# Reshaping an antibody interface on a sigma-54 modulation protein

The target is a sigma-54 modulation protein from Nonlabens, or possibly one domain of it. The site spans several β-strands, a connecting loop and the helical surface beside them, mixing charged side chains with hydrophobic ones.

Target sequence: MIHFNYVHVPTNKKLEKFTTEKLQVLHEESKIRRIDITYKKMFDIKNRTREVAMIQVSLSNKNVFCEIESLNFKKSVSIAVDTLMNELVEEHNLLSA

Starting antibody Fv: VH: QVQLVQSGAEVKKPGSSVKVSCKASGGNSKYARISWVRQAPGQGLEWMGWIVPIAGLDNYAQKFQGRVIITADESSNTAYMELNSLKSEDTAVYYCAKSPYPIGVGVDGRGGGGLDIWGQGTMVTVSS VL: DIVLTQTPLSLPVSLGDQASISCRSSQSPLDSDDKIYPHWYLQKPGQSPKLLIYKVSNRASGVPDRFSGSGSGTDFTLKISRVEAEDLGVYFCSQTTRFYEGTFGAGTKLELK

The predicted pose of the binder on its target:
């Protein structure tokens, strides 16, 4: 189950579809109970736009989190999903101990 | 296991430019922030700027804005710092250093931090 | 610009002493999205700086537990419970925010009496 949140940015169904498709790489993990996605627009100290993706994956007894900023949400989501894949592989190895 | 290896020492004349390289090798450096920090002889550390190549982000200290250009070549895992219009007060050791790029990562949001890997430093001497 | 003020600038010690170094920031935290991340570094003569403590109190990999960091708001402290010879050198505090420039304190030289 995927939950979408927006901070300082309008709802965007195309972005939700893109994000859902990117999350397919996680689709076979039966331990995943919930995924929370937050899209946040921010500005740096030089007033340049930053588009932040925050992704939390809730497992049965823990959460794995990633927060990525870049110049656009699609890039941030892509990097966040890749980072989460690496973290979930490491956590799987640790969980088997 | 990531190592940062910098280009060799340089002697420059006032008014010229210098470009220092910083090659990352070993370990995983894909998602890194590369910062440039200098240290004049007998002085403290001075932050110059940073780049996150994969994200297309950069930032520069106000003191160096307009004189420093930080770039990266992802194919060679190398970052560069170019300092223009050199003056004698730019004589310093120039360090590259890496920190984690994600703002938060891992179990319970742990991750990231300061400049955990430093290059060996590059001495740049500006003299006439 | 953020200024970090370290005190003392020179700290003479005997081996086995407890040492304490302070770092004060000219700027407190803004809002929830613009956080201050105080860090501590040690630079031994002829070496690159090494990270000791990140995000106020977390020890970097391989850093002995005699090093501890603490603080809140604008005031941060590094403590060494029992100084060893390998701890001698210059200590720098550092601060970054999500989007701000990083900055360093002027340094504190830990040296034998």

Numbering runs sequentially along each chain. Antibody residues carry VH or VL, and unprefixed residues are the target's. At the start, CDR-H3 pairs backbone to backbone with the strand bearing F65 and E67, with CDR-H1, CDR-H2 and the VL loops around it. Each variant is built on the running best and compared with it.

However plausible they look, all structures and binding effects here are computed, not measured.

## Variant 1

The replacements are VH N59→V in CDR-H2, VH V105→I in CDR-H3 and VL F99→M in CDR-L3. The asparagine hydrogen-bonds to K46, the valine packs against T83 and E87, and the phenylalanine covers M42, D44 and I45.

Predicted affinity decreases. Valine has no side-chain group to bond with K46, and the neighbouring backbone bond from VH Y60 goes too. The isoleucine loses E87 and the methionine I45, so thinner contact at several places probably adds up.

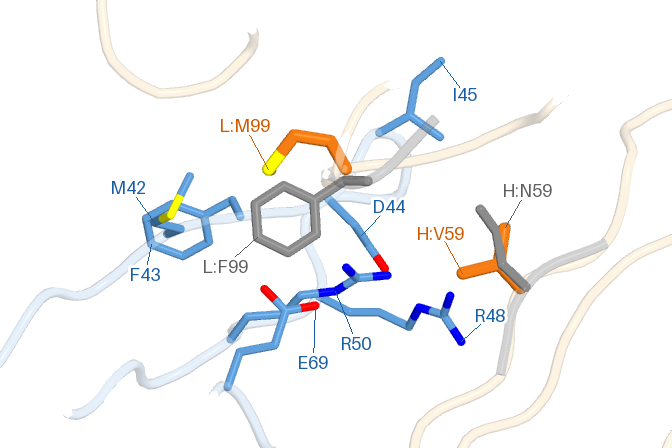
VL F99→M and VH N59→V near M42, D44, I45, R48 and R50, with old side chains gray, new ones orange and target residues blue. Dashes in these pictures mark polar contacts in a single prediction; some don't hold up in repeat predictions, and the text doesn't count them.

## Variant 2

Aromatics arrive through VH P102→Y, VH V105→Y and VL Y100→W. The proline rests on I68 and the valine on the helix, while the VL tyrosine has no persistent contact.

This variant comes out behind in the prediction. VH Y102 only brushes E67 and I68, VH Y105 trades the helix for F65, and the tryptophan finds no partner. The rings seem to suit CDR-H3 less well than the compact residues they replace.

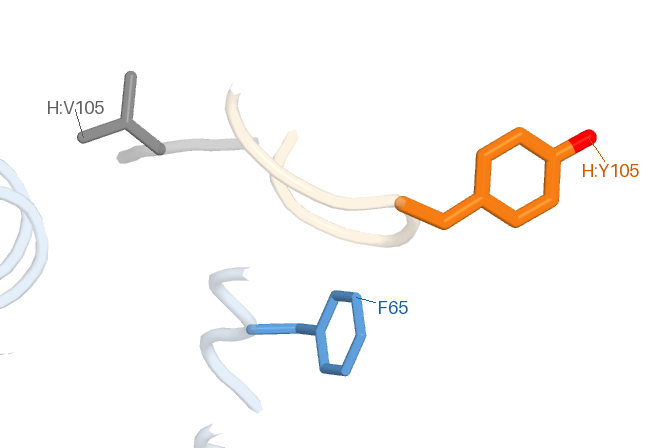
VH V105→Y beside F65, with the old binder laid onto the new pose.

## Variant 3

VH A55→Q lengthens a CDR-H2 residue that grazes E69, S70, L71 and K75. VL F99→V removes the ring from M42, D44 and I45.

Predicted affinity decreases sharply, and no reliable pose emerges. Glutamine could crowd the target, or valine could be too short to cover M42, but no contacts are available to decide.

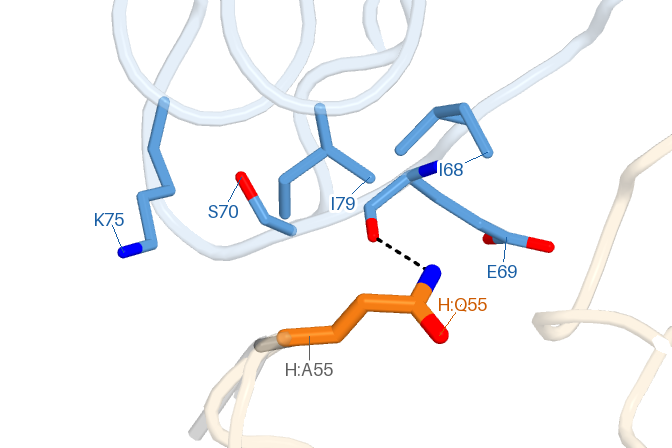
VH A55→Q with I68, E69, S70, K75 and I79.

## Variant 4

VH L57→V shortens a CDR-H2 leucine lying against R50, E69, S70 and L71. VH V105→P replaces the valine on T83 and E87.

The pair is predicted to destabilize the complex. VH V57 loses E69, the proline leaves the helix, and VH Y101 comes off I79. More telling, VH I103 and VH G104 lose their backbone bonds to E67. Proline's restricted backbone may distort this strand pairing.

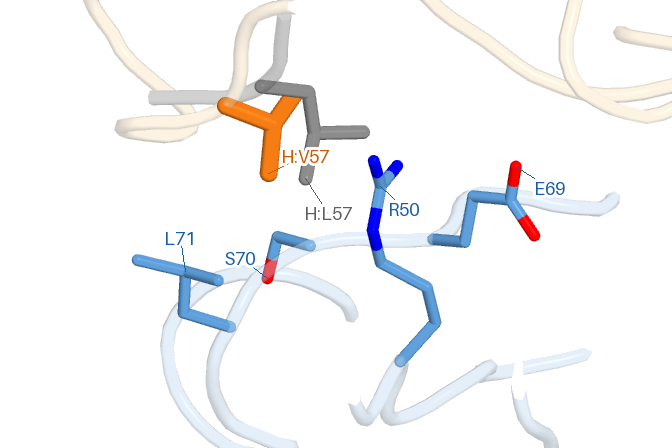
VH L57→V among R50, E69, S70 and L71.

## Variant 5

This variant combines VH K30→Y, VL R98→Y and VL Y100→E. The CDR-H1 lysine forms a salt bridge with D82. The arginine bridges to E67 and packs on M42, though close to the like-charged K40. VL Y100 makes no lasting contact.

It falls behind in the prediction. Both salt bridges vanish, along with the hydrogen bond from VH Y31 to D82. New packing of VL Y98 on E69 and VL E100 on I45 apparently cannot repay the loss of complementary charge.

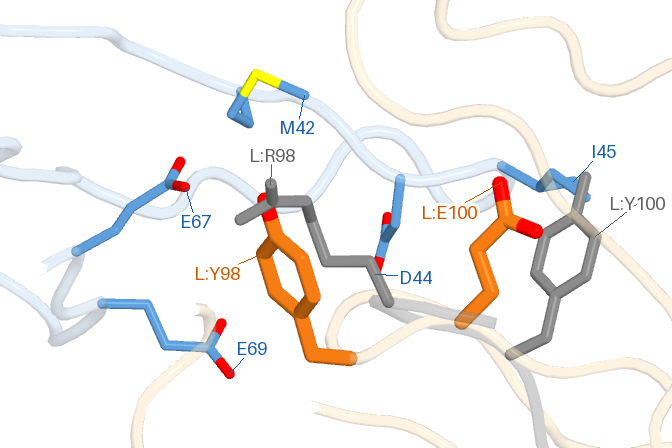
VL R98→Y and VL Y100→E near M42, D44, I45, E67 and E69.

## Variant 6

Both replacements lie in CDR-H2: VH I54→F, where isoleucine contacts I79, and VH L57→V, where leucine spans R50 and E69 through L71.

Predicted affinity decreases. The phenylalanine keeps I79, and new backbone bonds reach K75 and R50. However, the valine again misses E69, VH N59 and VH Y60 release K46, and VH Y101 loses I79. The loop seems to settle differently, giving up more than it gains.

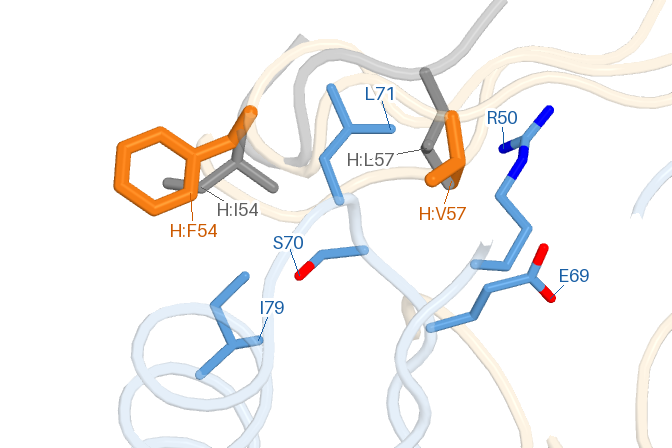
VH L57→V and VH I54→F with R50, E69, S70, L71 and I79.

## Variant 7

Here VH L57→Y, VH V105→M and VL F99→H alter the packing against E69 through L71, the helix at T83 and E87, and the M42 patch, respectively.

The set is predicted to destabilize the complex severely, leaving the antibody without a well-defined placement. Added bulk in VH or a polar ring over M42 could each be responsible.

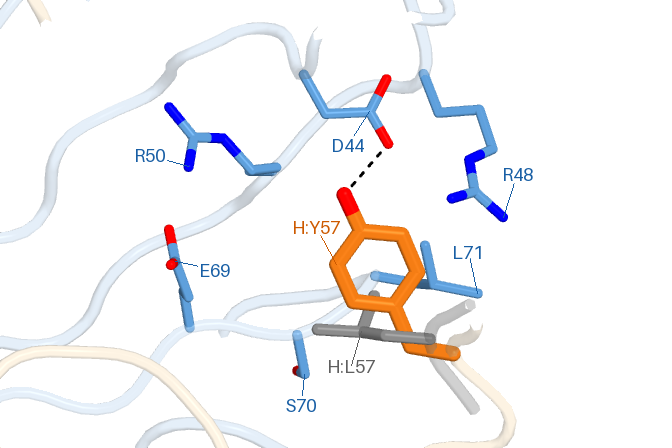
VH L57→Y near R48, R50, E69, S70 and L71.

## Variant 8

VH I103→R changes a residue that packs on E67 and E69 and bonds to the E67 backbone. VH V107→Y enlarges one that skims K62, N63 and E91.

Predicted affinity is essentially unchanged, so the starting design remains the running best. The arginine gains a salt bridge to E67, the tyrosine packs on K62, and VH P102 reaches T83. Losing the isoleucine's packing and the VH G104 backbone bond plausibly cancels these gains.

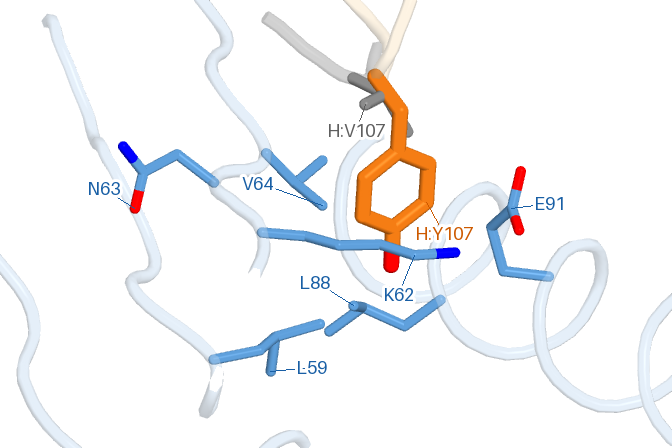
VH V107→Y near K62, N63, V64 and E91.

## Variant 9

The replacements are VH A55→P, VH D108→E and VL R98→G. The alanine sits lightly against E69 through L71 and K75, the aspartate has no regular partner, and the arginine engages E67 and M42.

This variant comes out far behind in the prediction, with no trustworthy pose. Glycine necessarily forfeits the arginine's salt bridge, and proline may strain CDR-H2, but their effects cannot be separated.

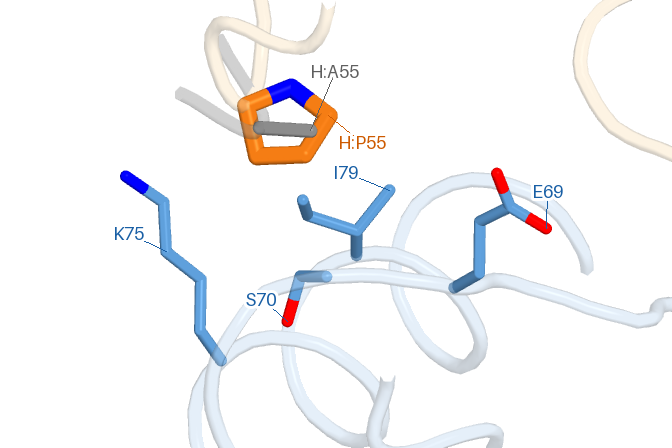
VH A55→P with E69, S70, K75 and I79.

## Variant 10

VH G104→R and VH G106→E add side chains to glycines whose backbones bond to E67 and F65, respectively. VL D33→S replaces the CDR-L1 aspartate paired with K40.

Predicted affinity decreases. Both backbone bonds survive, both new side chains pack on F65, and the arginine bridges to E67, so these positions have some room. The cost may lie in the lost K40 salt bridge and in VH Y101 leaving I79.

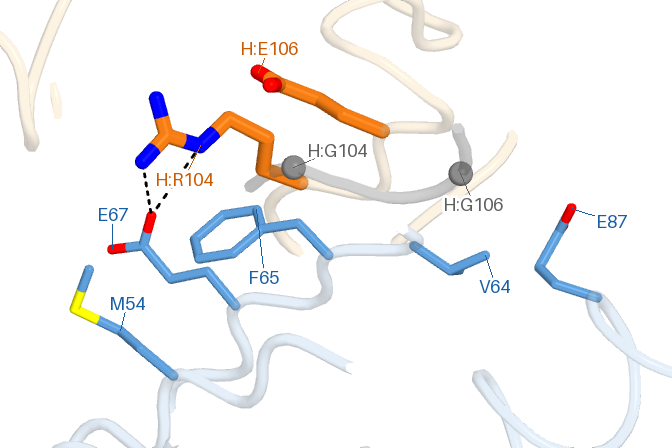
VH G104→R and VH G106→E near V64, F65, E67 and E87.

## Variant 11

VH G56→Y and VH L57→H put rings at a glycine just touching L71 and at the leucine packed beside it. VH G106→N changes the glycine bonded to the F65 backbone.

Together they are predicted to destabilize the complex greatly, and the modelled docking becomes uncertain. Adjacent rings may overcrowd CDR-H2, though there are no contacts to confirm it.

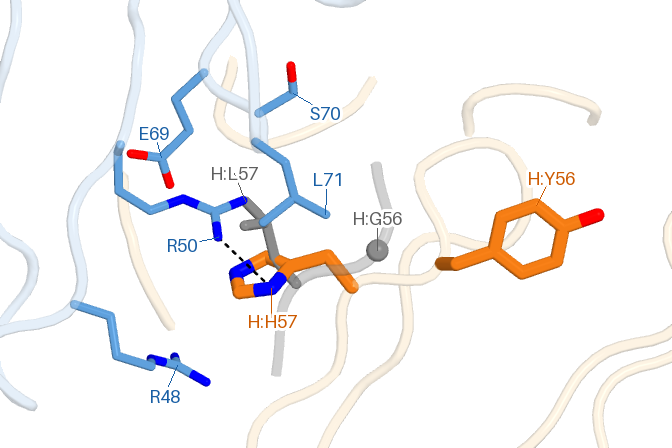
VH L57→H and VH G56→Y near R48, R50, E69, S70 and L71.

## Variant 12

VH L57→G removes the side chain lying on R50 and E69 through L71, while VL F99→L trims the one on M42, D44 and I45.

The variant comes out behind in the prediction. The pose shifts, with glycine barely reaching R50 and leucine retaining only D44. VL R98 gains a bond to the F43 backbone, but the hydrogen bonds from VH D58, VH N59 and VH Y60 to R48 and K46 disappear. Reducing both side chains may leave too little to hold this region in register.

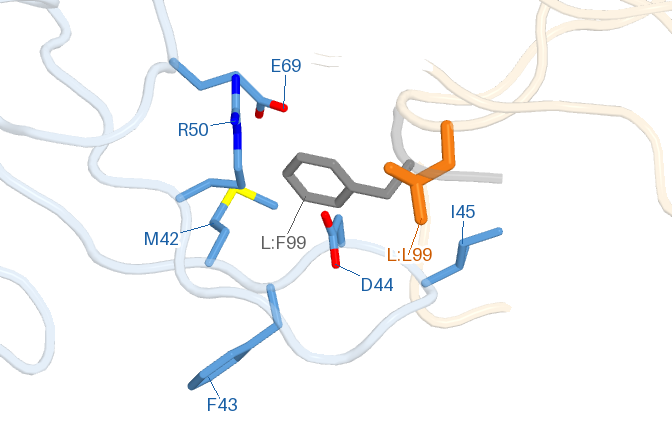
VL F99→L with M42, F43, D44, I45, R50 and E69.

## Variant 13

VH A55→W, VH P102→F and VH I103→Y introduce aromatics at the alanine near S70, the proline on I68 and the isoleucine on E67 and E69.

Predicted affinity decreases steeply, and no convincing arrangement is found. Crowding along the strand is a reasonable guess. Every replacement of VH A55 has accompanied such a collapse, although never as the only change.

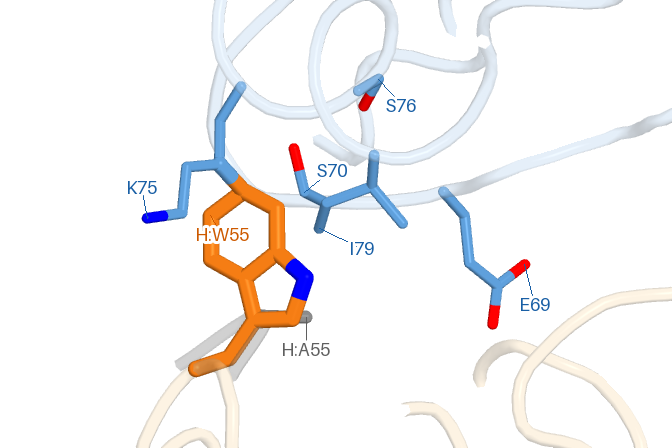
VH A55→W near E69, S70, K75, S76 and I79.

## Variant 14

VH G104→A adds a methyl group to the glycine bonded to the E67 backbone. VL F99→W enlarges the ring over M42, D44 and I45.

Predicted affinity increases, and this becomes the running best, carrying both replacements forward. The alanine keeps the backbone bond and packs on F65. The tryptophan gives up I45 but reaches R50 and E69, and VH Y101 also packs on E69. The likely benefit is extra buried surface with the strand pairing intact.

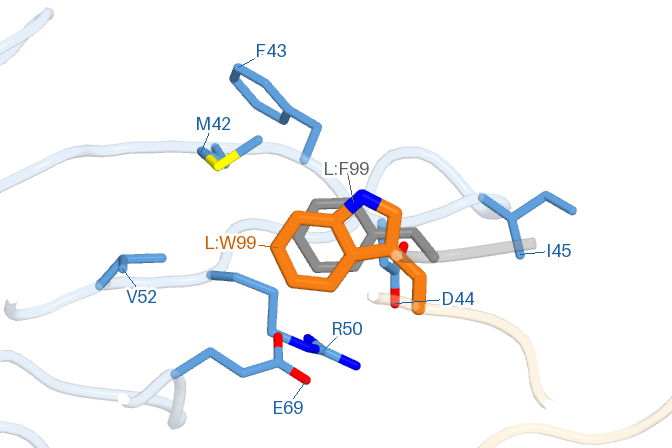
VL F99→W with M42, D44, I45, R50, V52 and E69.

## Variant 15

VH V107→E puts a charge on a residue loosely adjoining K62, N63, V64 and E91. VL W99→F restores the smaller ring where tryptophan contacts M42, D44, R50 and E69.

The variant comes out about level in the prediction and is not kept. The glutamate bridges to K62 but sits near the like-charged E91, while phenylalanine loses R50 and E69. Either these effects offset each other, or the tryptophan contributes little.

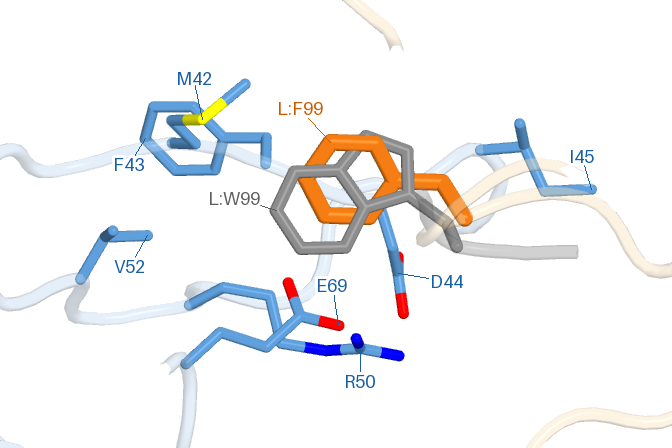
VL W99→F with M42, D44, I45, R50, V52 and E69.

## Variant 16

VH L57→S shrinks the leucine on R50 and E69 through L71. VH I103→L moves the branch point of the side chain on E67 and E69. VL W99→L removes the ring spanning M42, D44, R50 and E69.

The combination is predicted to stabilize the complex, and all its replacements enter the running best. VH L103 adds M42 while retaining its contacts, VL L99 keeps all but R50, and the serine touches only L71. VH N59 gains a bond to R48, although VH Y31 leaves D82.

The new leucines may fit together around M42 and E69. Leucine at VL 99 also appeared in variant 12, which lost, so its value probably depends on its neighbours.

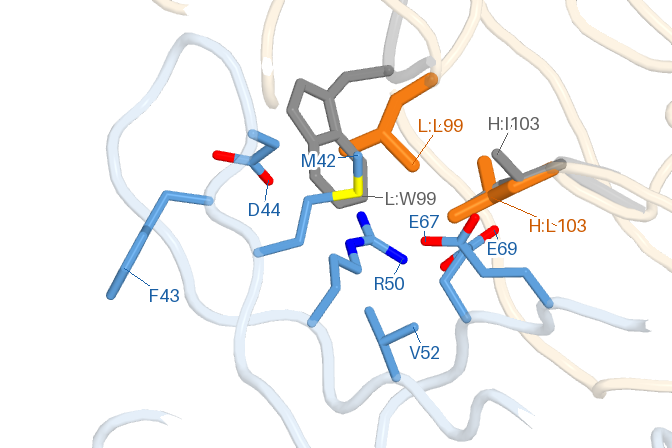
VL W99→L and VH I103→L around M42, D44, R50, E67 and E69.

## Variant 17

This variant makes VH L103→H, VL D34→F and VL E101→Y. The leucine contacts M42, E67 and E69, and the aspartate grazes M42 and F43. The glutamate packs on D44, despite their shared charge, and on I45, whose backbone it hydrogen-bonds.

Predicted affinity decreases markedly. The histidine loses the packing and the E67 backbone bond, the tyrosine disengages, and VH R110 loses its salt bridge to E87. VL F34 finds M54, and VH Y31 and VH D58 regain polar contacts, but these seem poor compensation for a disrupted centre.

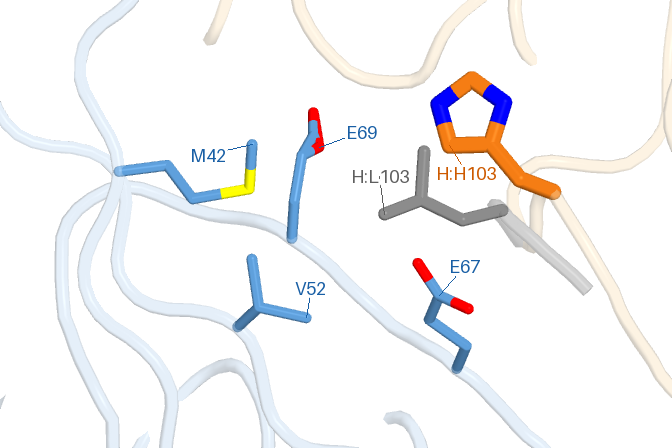
VH L103→H with M42, V52, E67 and E69.

## Variant 18

VL D34→Q neutralizes the aspartate at the edge of M42 and F43. VL R98→Y replaces the arginine that packs on M42 and bridges to E67 near K40.

The pair is predicted to destabilize the complex. Both new residues pack on M42, but the E67 salt bridge is gone, and VH N59 releases R48 as other hydrogen bonds form nearby and at D82. As in variant 5, the arginine's attraction to E67 seems to outweigh its repulsion from K40.

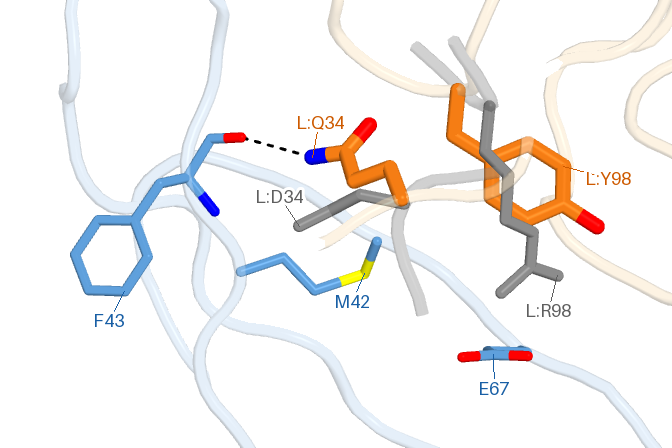
VL R98→Y and VL D34→Q with M42, F43 and E67.

## The final design

Variant 16 is the overall best. It differs from the start by VH L57→S, VH I103→L, VH G104→A and VL F99→L, and comes out far ahead of it in the prediction, with a confidently modelled interface.

Final sequence: VH: QVQLVQSGAEVKKPGSSVKVSCKASGGNSKYARISWVRQAPGQGLEWMGWIVPIAGSDNYAQKFQGRVIITADESSNTAYMELNSLKSEDTAVYYCAKSPYPLAVGVDGRGGGGLDIWGQGTMVTVSS VL: DIVLTQTPLSLPVSLGDQASISCRSSQSPLDSDDKIYPHWYLQKPGQSPKLLIYKVSNRASGVPDRFSGSGSGTDFTLKISRVEAEDLGVYFCSQTTRLYEGTFGAGTKLELK

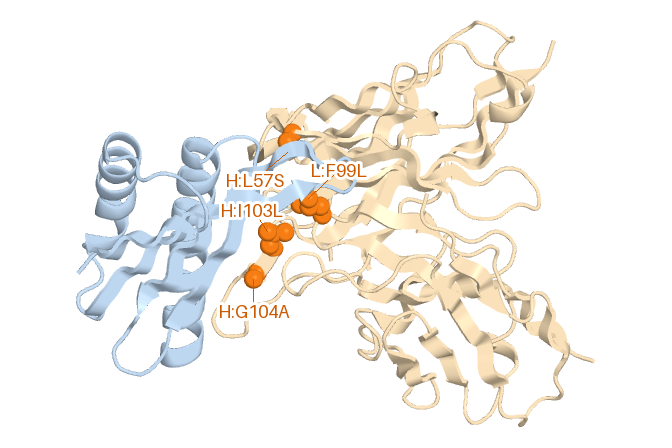
The whole final complex, with the target pale blue, the binder pale orange and the side chains that differ from the start as orange spheres.

## What this target wants

The predictions favor intact backbone pairing between CDR-H3 and the target strand, with VH 103 and VH 104 bonded to E67 and VH 106 to F65. Around it they favor moderate hydrophobic side chains: leucines at VH 103 and VL 99 over M42 and E69, alanine at VH 104 against F65, proline at VH 102 on I68 and valine at VH 105 against the helix. The aromatic VH Y101 spans I68, E69 and I79.

The favored polar partners are VL R98 for E67, VH R33 for E69 and VH R110 for E87. VH N59, VH Y60 and VL E101 hold the I45 to R48 region through hydrogen bonds, and a small serine suffices at VH 57 in the final setting.

The predictions discourage replacing VH A55 or VH V105, putting rings at VH 56, 57, 102 or 103, and removing the charge of VL R98. Because replacements always came in groups, these are trends rather than isolated effects. Added salt bridges never put a variant ahead, whereas both predicted gains came with new packing around a preserved strand pairing.